The target was an Impact N-terminal domain-containing protein from Bacillota.

Target sequence: MNYKTIKNDGIFEEEIKKSRFICQLKRVDTEEEGRQFIAQIKKEHYKATHSCSAMIIGEHAEIKRSSDDGEPSGTAGVPMLTVLEKQGLTNVVAVVTRYFGGIKLGAGGLIRAYSGSVANALKENWSS

Starting minibinder sequence: ENVFERFFRYRRRLIDRILDRVENGGGRRKYGKNEEEDGEKINFDDFEDDEEDRRLIAKIAESQKLLEKYYENELSEEELERMYEEYFRQ

A model of the two together, with the target as the first chain:
């Protein structure tokens, strides 16, 4: 069967309750490439509070990974992965970097912010 | 549908339930604050999650812990299925 991935690498940034959320999307062919991209983003944004991630790899989406990177468990990487799954994507990694701005979000708010960040990044890169 | 696919479908459903609750006013709100955010009913204010939100979040967190054990070969596929039935179907 056919598989679906993003057309272009992409970036989207937004502010929610004074926190900056920067979503970066990259097409990758292997889990190792995804891990290298995550490491690159963490190095580039070493002052950020969190760099959460999700990836789906394989023609049949057989590898699915996510990380909350210090956010409460299940509030960041899992919602990000869910967006990728719902779009039927594979061979993609998403990293959402958060610079905390002083206003806390509840767990539901985090889930909304992280899922929305990935969804918006996908929308911006599909229209281009 | 194998157990792996059921597991991820279940997690997606939990995420959807949380998002629906956020949009429909789950958790507590500060008095009067929502009127200043007219264009959106989505709540990003400084709210505490209510008991149902905490319960759903805990299920999501536990699902991630189980999946990590499976990937680390600390659970067999049979054990993952059994724990799925015990922890998430209820």
């Amino acid at each position: 069967m056919n598989y679906k991935t993003i057309k272009n690498d992409g970036i989207f940034e937004e502010e929610i309750k004074k926190s900056r959320f920067i979503c970066q999307l990259k097409r990758v062919d292997t889990e190792e490439e995804g891990r290298q991209f995550i490491a690159q983003i963490k190095k580039e944004h070493y002052k950020a509070t969190h760099s959460c991630s999700a990836m789906i790899i394989g023609e049949h989406a057989e590898i699915k990974r996510s990380s909350d990177d210090g956010e409460p468990s299940g509030t960041a990487g899992v919602p990000m992965l869910t967006v990728l799954e719902k779009q039927g994507l594979t061979n993609v990694v998403a990293v959402v970097t958060r610079y905390f701005g002083g206003i806390k979000l509840g767990a539901g708010g985090l889930i909304r912010a992280y899922s929305g960040s990935v969804a918006n990044a996908l929308k911006e890169n599909w229209s281009s | 549908e194998n157990v792996f696919e059921r597991f991820f479908r279940y997690r997606r459903r939990l995420i959807d339930r949380i998002l629906d609750r956020v949009e429909n006013g789950g958790g507590r709100r500060k008095y009067g604050k929502n009127e200043e955010e007219d264009g959106e009913k989505i709540n990003f204010d400084d709210f505490e999650d209510d008991e149902e939100d905490r319960r759903l979040i805990a299920k999501i967190a536990e699902s991630q812990k189980l999946l990590e054990k499976y990937y680390e070969n600390e659970l067999s596929e049979e054990e993952l299925e059994r724990m799925y039935e015990e922890y998430f179907r209820q």

All structures and binding outcomes described here were predicted by computation rather than measured.

Following the binder substitutions I15->V in helix 1 and D45->Y in the loop, predicted binding was enhanced. I15 had lain against target V78, P79, T82 and I111, whereas the smaller valine kept only T82. D45 had formed a salt bridge with target K17; the tyrosine instead contacted target I16, K17, L105, G109, R112 and A113 and hydrogen-bonded to R112. A large ring with a polar tip plausibly suited this mix of nonpolar and basic side chains, although neither substitution was tested alone. This variant became the reference.

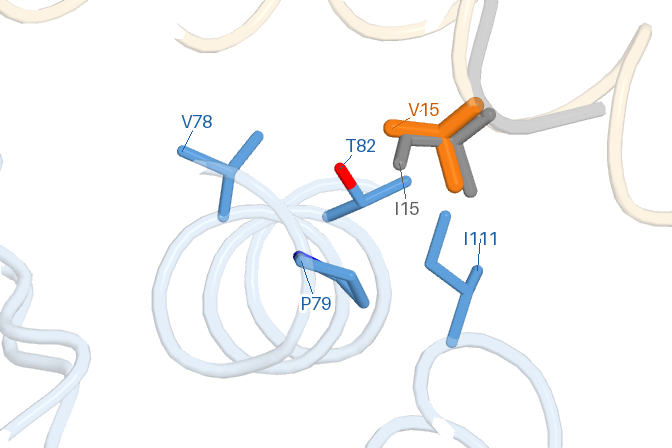
I15->V beside target V78, P79, T82 and I111, with the old side chain in gray, the new one in orange and target residues in blue. In every panel, a dashed line is a polar contact in that particular model; only those that persist from model to model count as bonds in the text.

The computed result for D53->T and Q64->E, both in binder helix 2, was probably no real difference in affinity. Neither side chain at position 53 made a lasting target contact. Binder Q64 had hydrogen-bonded to the backbone of target S66, while the glutamate bonded to the backbone of target G74 and rested against V78. It also came near the like-charged target D68, which may have offset its new contacts. The reference was kept.

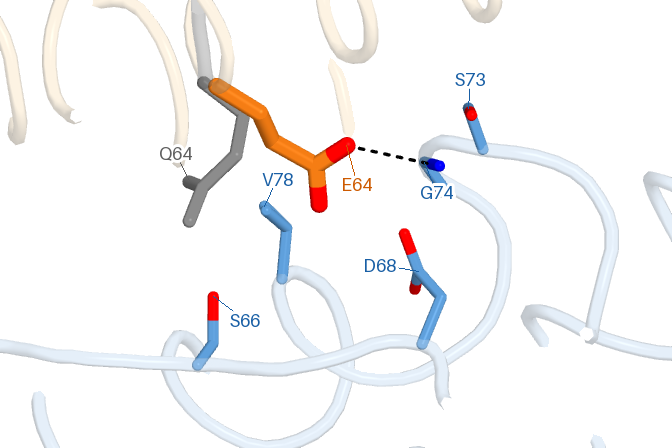
Q64->E with target S66, D68, S73, G74 and V78.

Given D16->F in binder helix 1 and Y45->Q in the loop, binding was expected to be diminished. The phenylalanine lay against target T82 and K86 but could not keep the aspartate's salt bridge to K86. The glutamine retained none of the tyrosine's contacts, suggesting that hydrogen-bonding capacity could not substitute for the ring's broad surface. Either loss could have contributed, and neither substitution was carried forward.

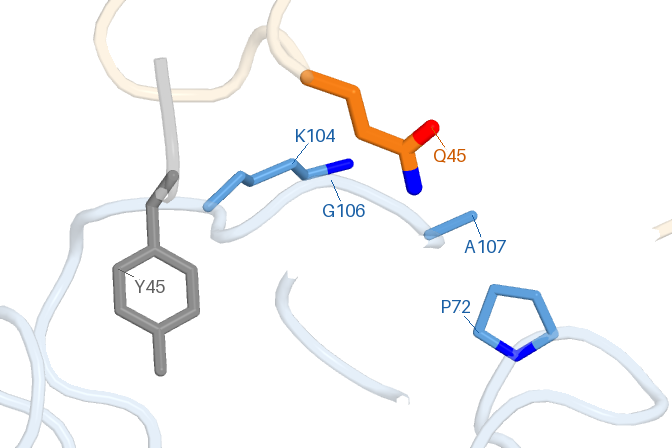
Y45->Q with target P72, K104, G106 and A107, the old binder superimposed on the new pose.

Following F44->E in the binder loop and Y71->Q in helix 2, predicted binding was greatly reduced. F44 had rested against target R112, which the glutamate only grazed despite its complementary charge. The glutamine preserved both the hydrogen bond from binder position 71 to the target K64 backbone and the contact with target R65. Loss of the aromatic face beside R112 was thus a plausible cause, though not an isolated one. The reference stood.

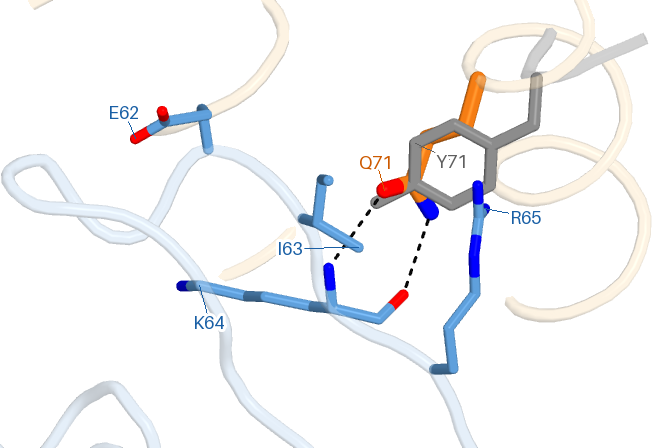
Y71->Q with target E62, I63, K64 and R65.

For L19->D in binder helix 1 with Y45->A in the loop, the prediction was a probable large loss in affinity. L19 had contacted target I111 and R112; the aspartate formed a salt bridge with R112 but gave up I111. The alanine was too short to reach the patch that the tyrosine had covered. The new charge pair apparently could not compensate for so much lost nonpolar contact, and the variant was set aside.

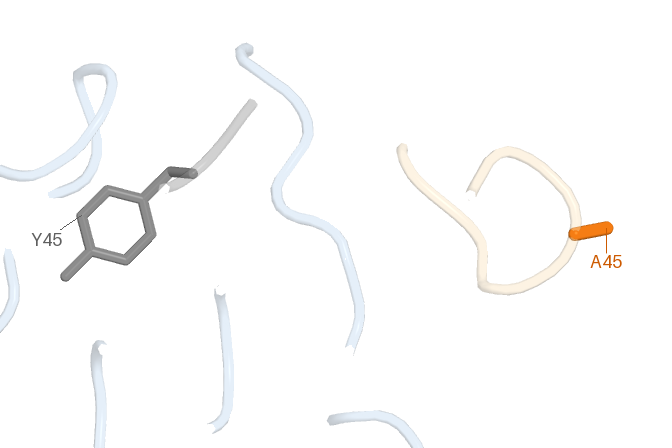
Y45->A with the old binder superimposed on the new pose and no target residue near enough to be drawn.

With F44->D in the binder loop and Y71->F in helix 2, the model expected diminished binding. Unlike F44, the aspartate had no stable contact with target R112, and nearby binder D49 lost its hydrogen bond to the target G108 backbone. F71 still lay against target R65 but, lacking a hydroxyl, no longer bonded to the target K64 backbone. An acid at position 44 again appeared a poor exchange for the ring, though position 71 had also changed both times. The reference was retained.

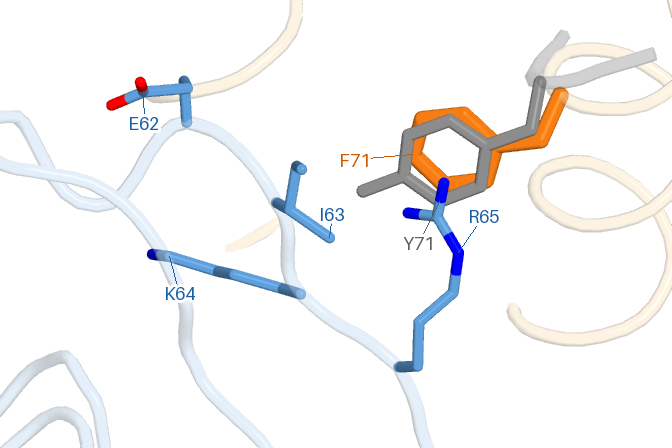
Y71->F with target E62, I63, K64 and R65.

Following F8->Y in binder helix 1 and Y84->W in helix 3, modelled binding was enhanced. F8 had contacted target K64 and E85, the tyrosine contacted only K64, and position 84 made no lasting contact in either form. Elsewhere, binder V15 gained target P79 and binder Q64 gained target V78, while binder F4 lost target E62. The helices may have seated better, but the substituted residues' own contacts did not explain the gain. This variant became the new reference.

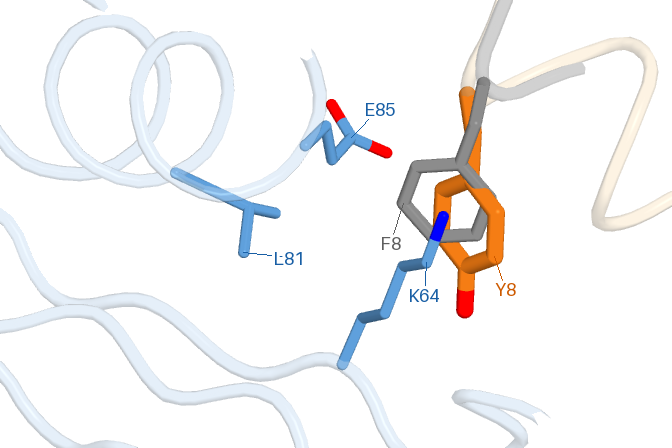
F8->Y with target K64, L81 and E85.

The computed result for R12->A in binder helix 1 and E72->D in helix 2 was a probable loss in affinity. Although close to the like-charged target K64, R12 had lain along target T82 and E85 and formed a salt bridge with E85; the alanine only brushed T82. The pose shifted, binder R11 took over the bridge to E85, and binder D72 paired with target R65, where E72 had made no lasting contact. Binder V15, F44 and Y45 all lost contacts, which may have outweighed these new pairs. The reference was unchanged.

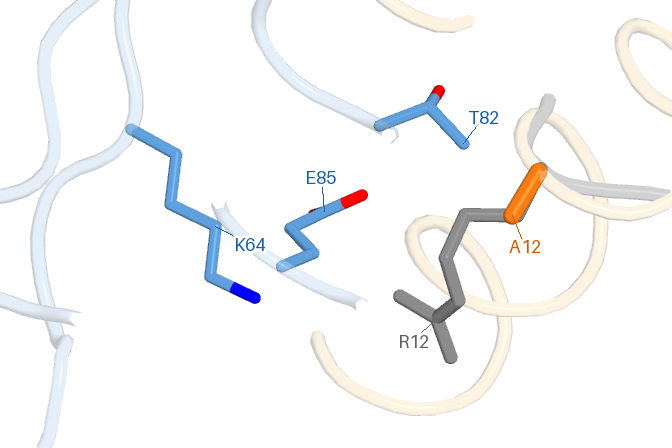
R12->A with target K64, T82 and E85.

Given V15->P in binder helix 1 and F47->L in the loop, binding was expected to be sharply diminished. V15 had contacted target P79 and T82, and F47 had covered target G108. The variant could not be placed reliably on the target, so its contacts were unknown. Proline lacks a backbone amide hydrogen and may have distorted helix 1, while leucine offered no flat ring to lay over the glycine. Both were discarded.

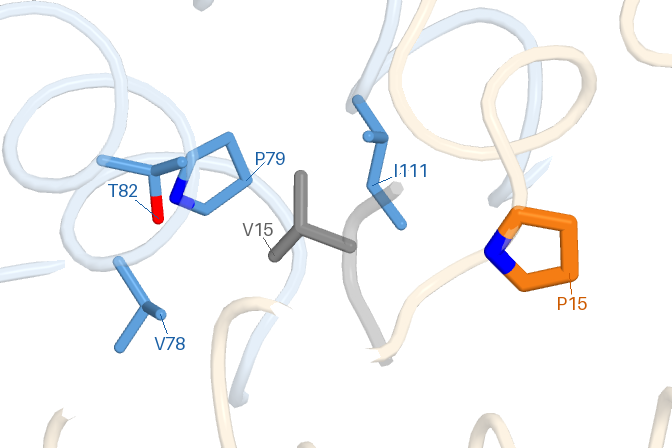
V15->P with target V78, P79, T82 and I111, the variant superimposed on the earlier design's pose.

After I18->Y in binder helix 1 and E68->D in helix 2, predicted binding was greatly reduced. The tyrosine kept the isoleucine's contact with target I111 and added a hydrogen bond to R112. Binder D68 bonded to target S73, whereas E68 had only grazed S66. However, the pose shifted: the binder loop gained contacts with target R112, while binder L19 lost target I111 and R112 and binder V22 lost target G108. The bulkier ring may have displaced its helix neighbours. The reference was kept.

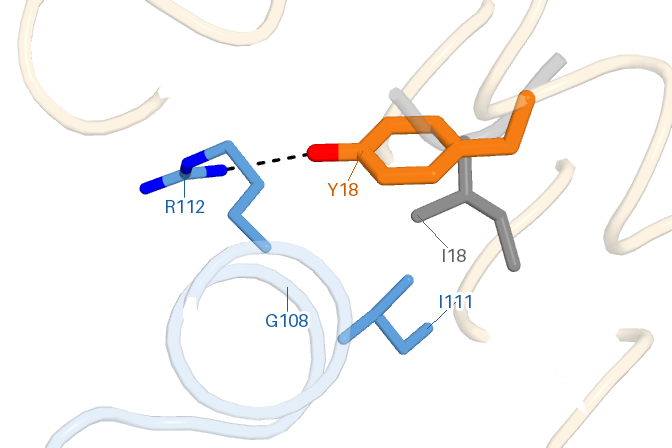
I18->Y with target G108, I111 and R112.

For Y45->L and D49->E, both in the binder loop, the prediction was a probable loss in affinity. Of the tyrosine's partners, the leucine kept only target L105, suggesting that hydrophobicity alone was insufficient. D49 had nestled against target G106 and A107 and hydrogen-bonded to the backbone of A107 and G108, where a short acid could cap the start of a helix. The longer glutamate kept only the A107 bond. The salt bridge from binder D46 to target K17 also disappeared, and the variant was not adopted.

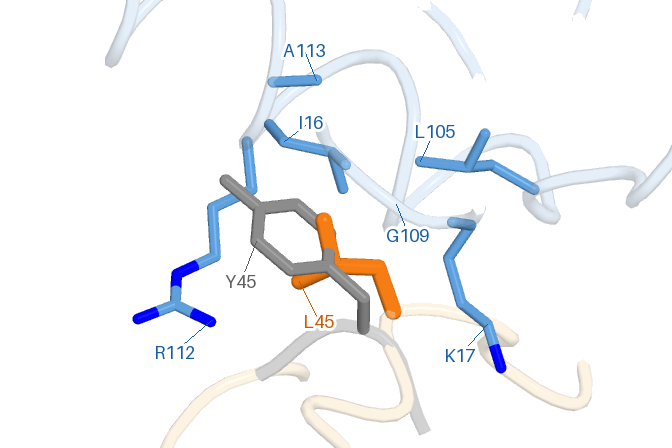
Y45->L with target I16, K17, L105, G109, R112 and A113.

With R11->Y and R12->M in binder helix 1, the model expected much diminished binding. R11 had lain against target V78, and R12 had contacted target T82 and paired with E85. No dependable arrangement of the complex emerged. Removing both arginines left neither position able to pair with E85, as R11 had done in the R12->A, E72->D variant, but this explanation remained tentative. The reference stood.

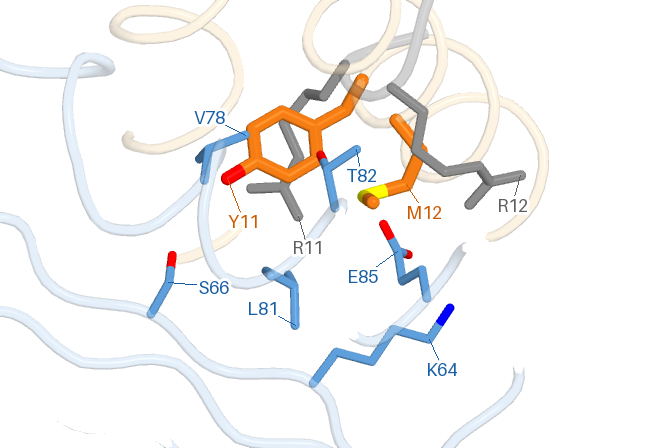
R11->Y and R12->M with target K64, S66, V78, L81, T82 and E85, the variant superimposed on the earlier design's pose.

Following D16->Q and E23->D in binder helix 1, predicted binding was essentially unaltered. The glutamine replaced the salt bridge to target K86 with a hydrogen bond, and the aspartate preserved the glutamate's salt bridge to target R112. Position 16 therefore seemed able to do without a charge if a polar group still reached the lysine. The reference was retained.

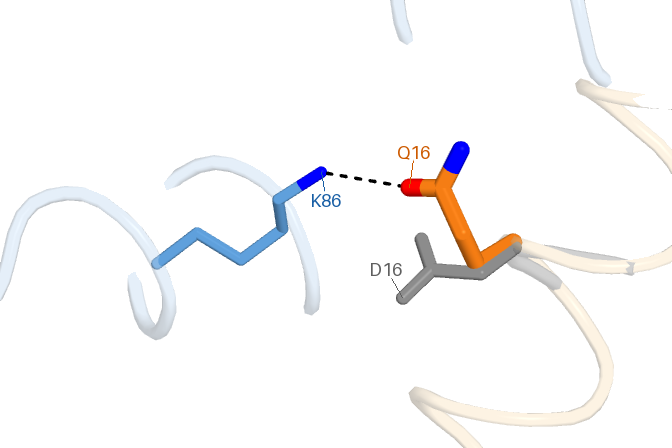
D16->Q with target K86.

The computed result for R12->A in binder helix 1 with A61->G in helix 2 was a probable large loss in affinity. A12 again only brushed target T82, and the arginine's salt bridge to target E85 was gone. A61 had rested against target S73, whereas the glycine made only glancing contact with S73 and G74 and may have loosened its helix. Binder Y45 also lost target I16, G109 and its hydrogen bond to R112. Neither substitution was kept.

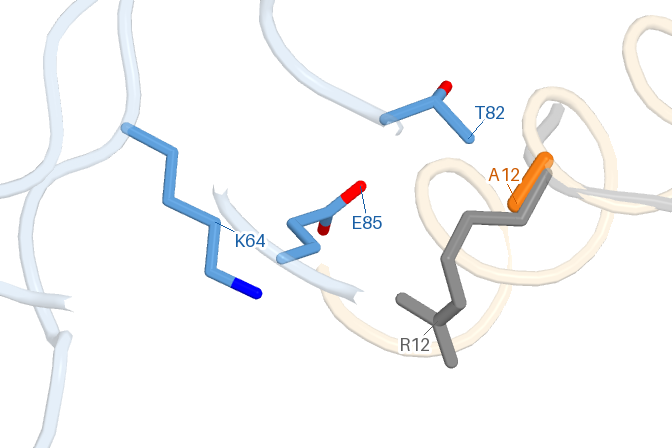
R12->A with target K64, T82 and E85.

Given L19->I in binder helix 1 and E68->V in helix 2, binding was expected to be diminished. The isoleucine contacted target I111 and R112 just as the leucine had, and the valine lost only a marginal contact with target S66. These contacts did not account for the decline, although both new residues branch near the backbone and generally favor helices less than those they replaced. The reference was unchanged.

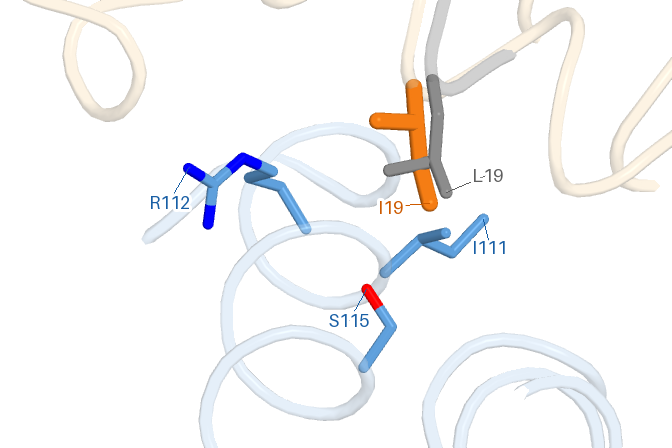
L19->I with target I111, R112 and S115.

Following D16->N and E23->K in binder helix 1, modelled binding was reduced. The asparagine, shorter than the glutamine tolerated earlier, lost target K86 and only skimmed T82. The lysine replaced the acidic partner of target R112 with a like charge and made no stable contact. Binder Y45 lost its hydrogen bond to R112 as well. Leaving both basic target residues without these partners probably contributed, and the variant was set aside.

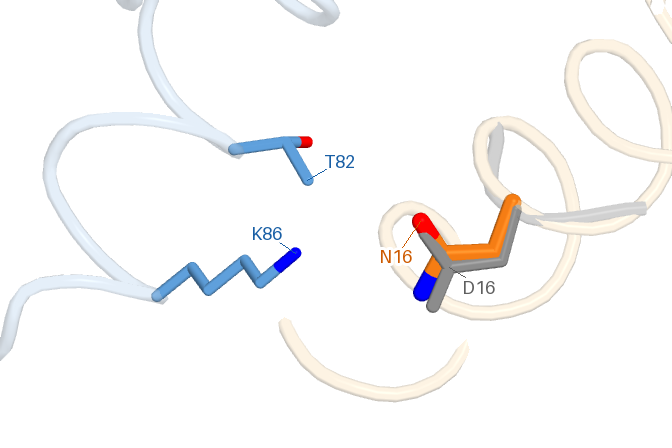
D16->N with target T82 and K86.

For I18->W in binder helix 1 with F44->W in the loop, the prediction was a probable large loss in affinity. I18 and F44 had contacted the adjacent target residues I111 and R112, respectively. The variant's position on the target was too uncertain to assign contacts. The tryptophans may have overcrowded this stretch of target helix, consistent with the earlier variant carrying tyrosine at position 18. The reference was kept.

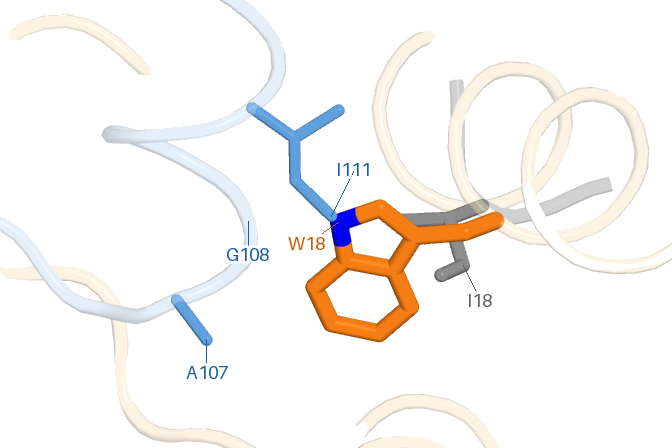
I18->W with target A107, G108 and I111.

With Y8->F in binder helix 1 and E68->D in helix 2, the model expected diminished binding. The restored phenylalanine contacted target L81 and E85 in addition to K64, and the aspartate lost the glutamate's faint contact with target S66. The contacts of binder V15 with target P79 and binder Q64 with target V78, which had appeared along with Y8, vanished. This suggested that tyrosine helped indirectly, although the change at position 68 prevented a firm attribution. The reference stood.

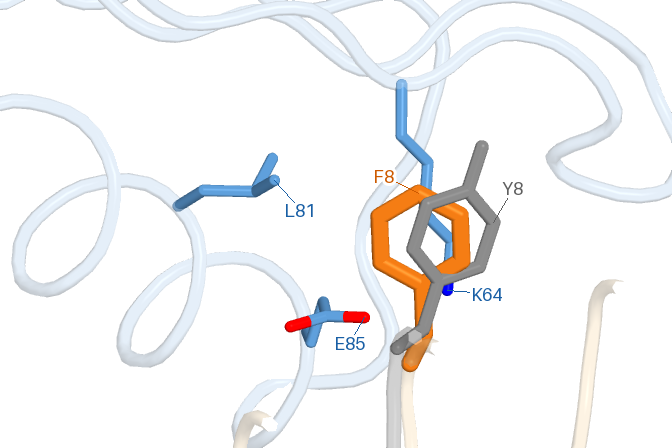
Y8->F with target K64, L81 and E85.

Following D16->Y in binder helix 1 and D49->Q in the loop, predicted binding was greatly reduced. The tyrosine rested against target T82, and the salt bridge to K86 was lost. The longer, neutral glutamine only skimmed target G106, A107 and G108, without the aspartate's backbone hydrogen bonds. Binder Y45 also lost target K17 and its bond to R112, so D49 may have helped to position the loop. The variant was not adopted.

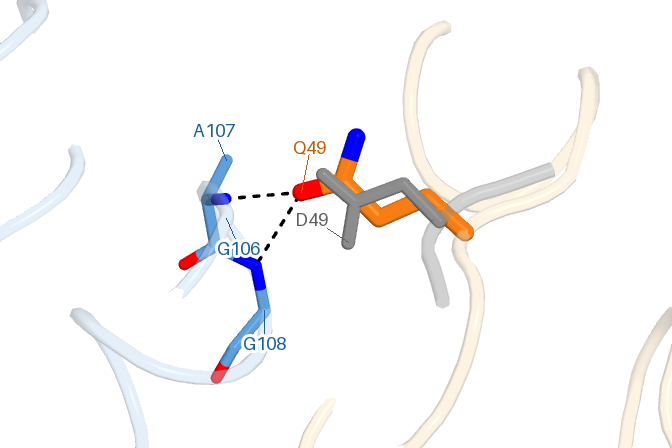
D49->Q with target G106, A107 and G108.

The best design overall carried F8->Y, I15->V, D45->Y and Y84->W. It was predicted to bind far better than the starting design, and its interface was modelled with confidence.

Final minibinder sequence: ENVFERFYRYRRRLVDRILDRVENGGGRRKYGKNEEEDGEKINFYDFEDDEEDRRLIAKIAESQKLLEKYYENELSEEELERMWEEYFRQ

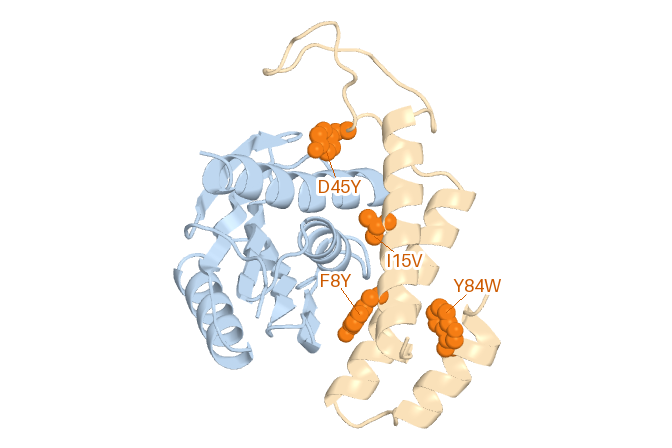
The whole final complex, with the target in pale blue, the binder in pale orange and side chains that differ from the start as orange spheres.

Because substitutions were always paired, preferences at single positions remained inferences. In the binder loop, the predictions favored tyrosine at position 45, spanning target I16, K17, L105 and R112; phenylalanine at 44, against target R112; and a short acid at 49, bonded to the target A107 and G108 backbone. In helix 1, they favored aliphatic side chains at binder positions 15, 18 and 19, against target P79, T82 and I111, and tyrosine at 8, beside target K64. Around these, they favored arginine at binder position 12 for target E85, aspartate or glutamine at 16 for target K86, and an acid at 23 for target R112. Helix 2 completed the modelled interface, with binder I57, I60 and A61 against target A107, V78 and S73, and binder Y71 against target R65.

The predictions disfavored variants with aromatic bulk at binder positions 16 or 18, an acid in place of L19 or F44, a longer side chain at 49, lysine at 23, or the removal of R12 or Y45. The same held for proline at 15 and glycine at 61, within the contacting helices. New salt bridges or hydrogen bonds did not bring a predicted gain when nonpolar contacts were given up in exchange.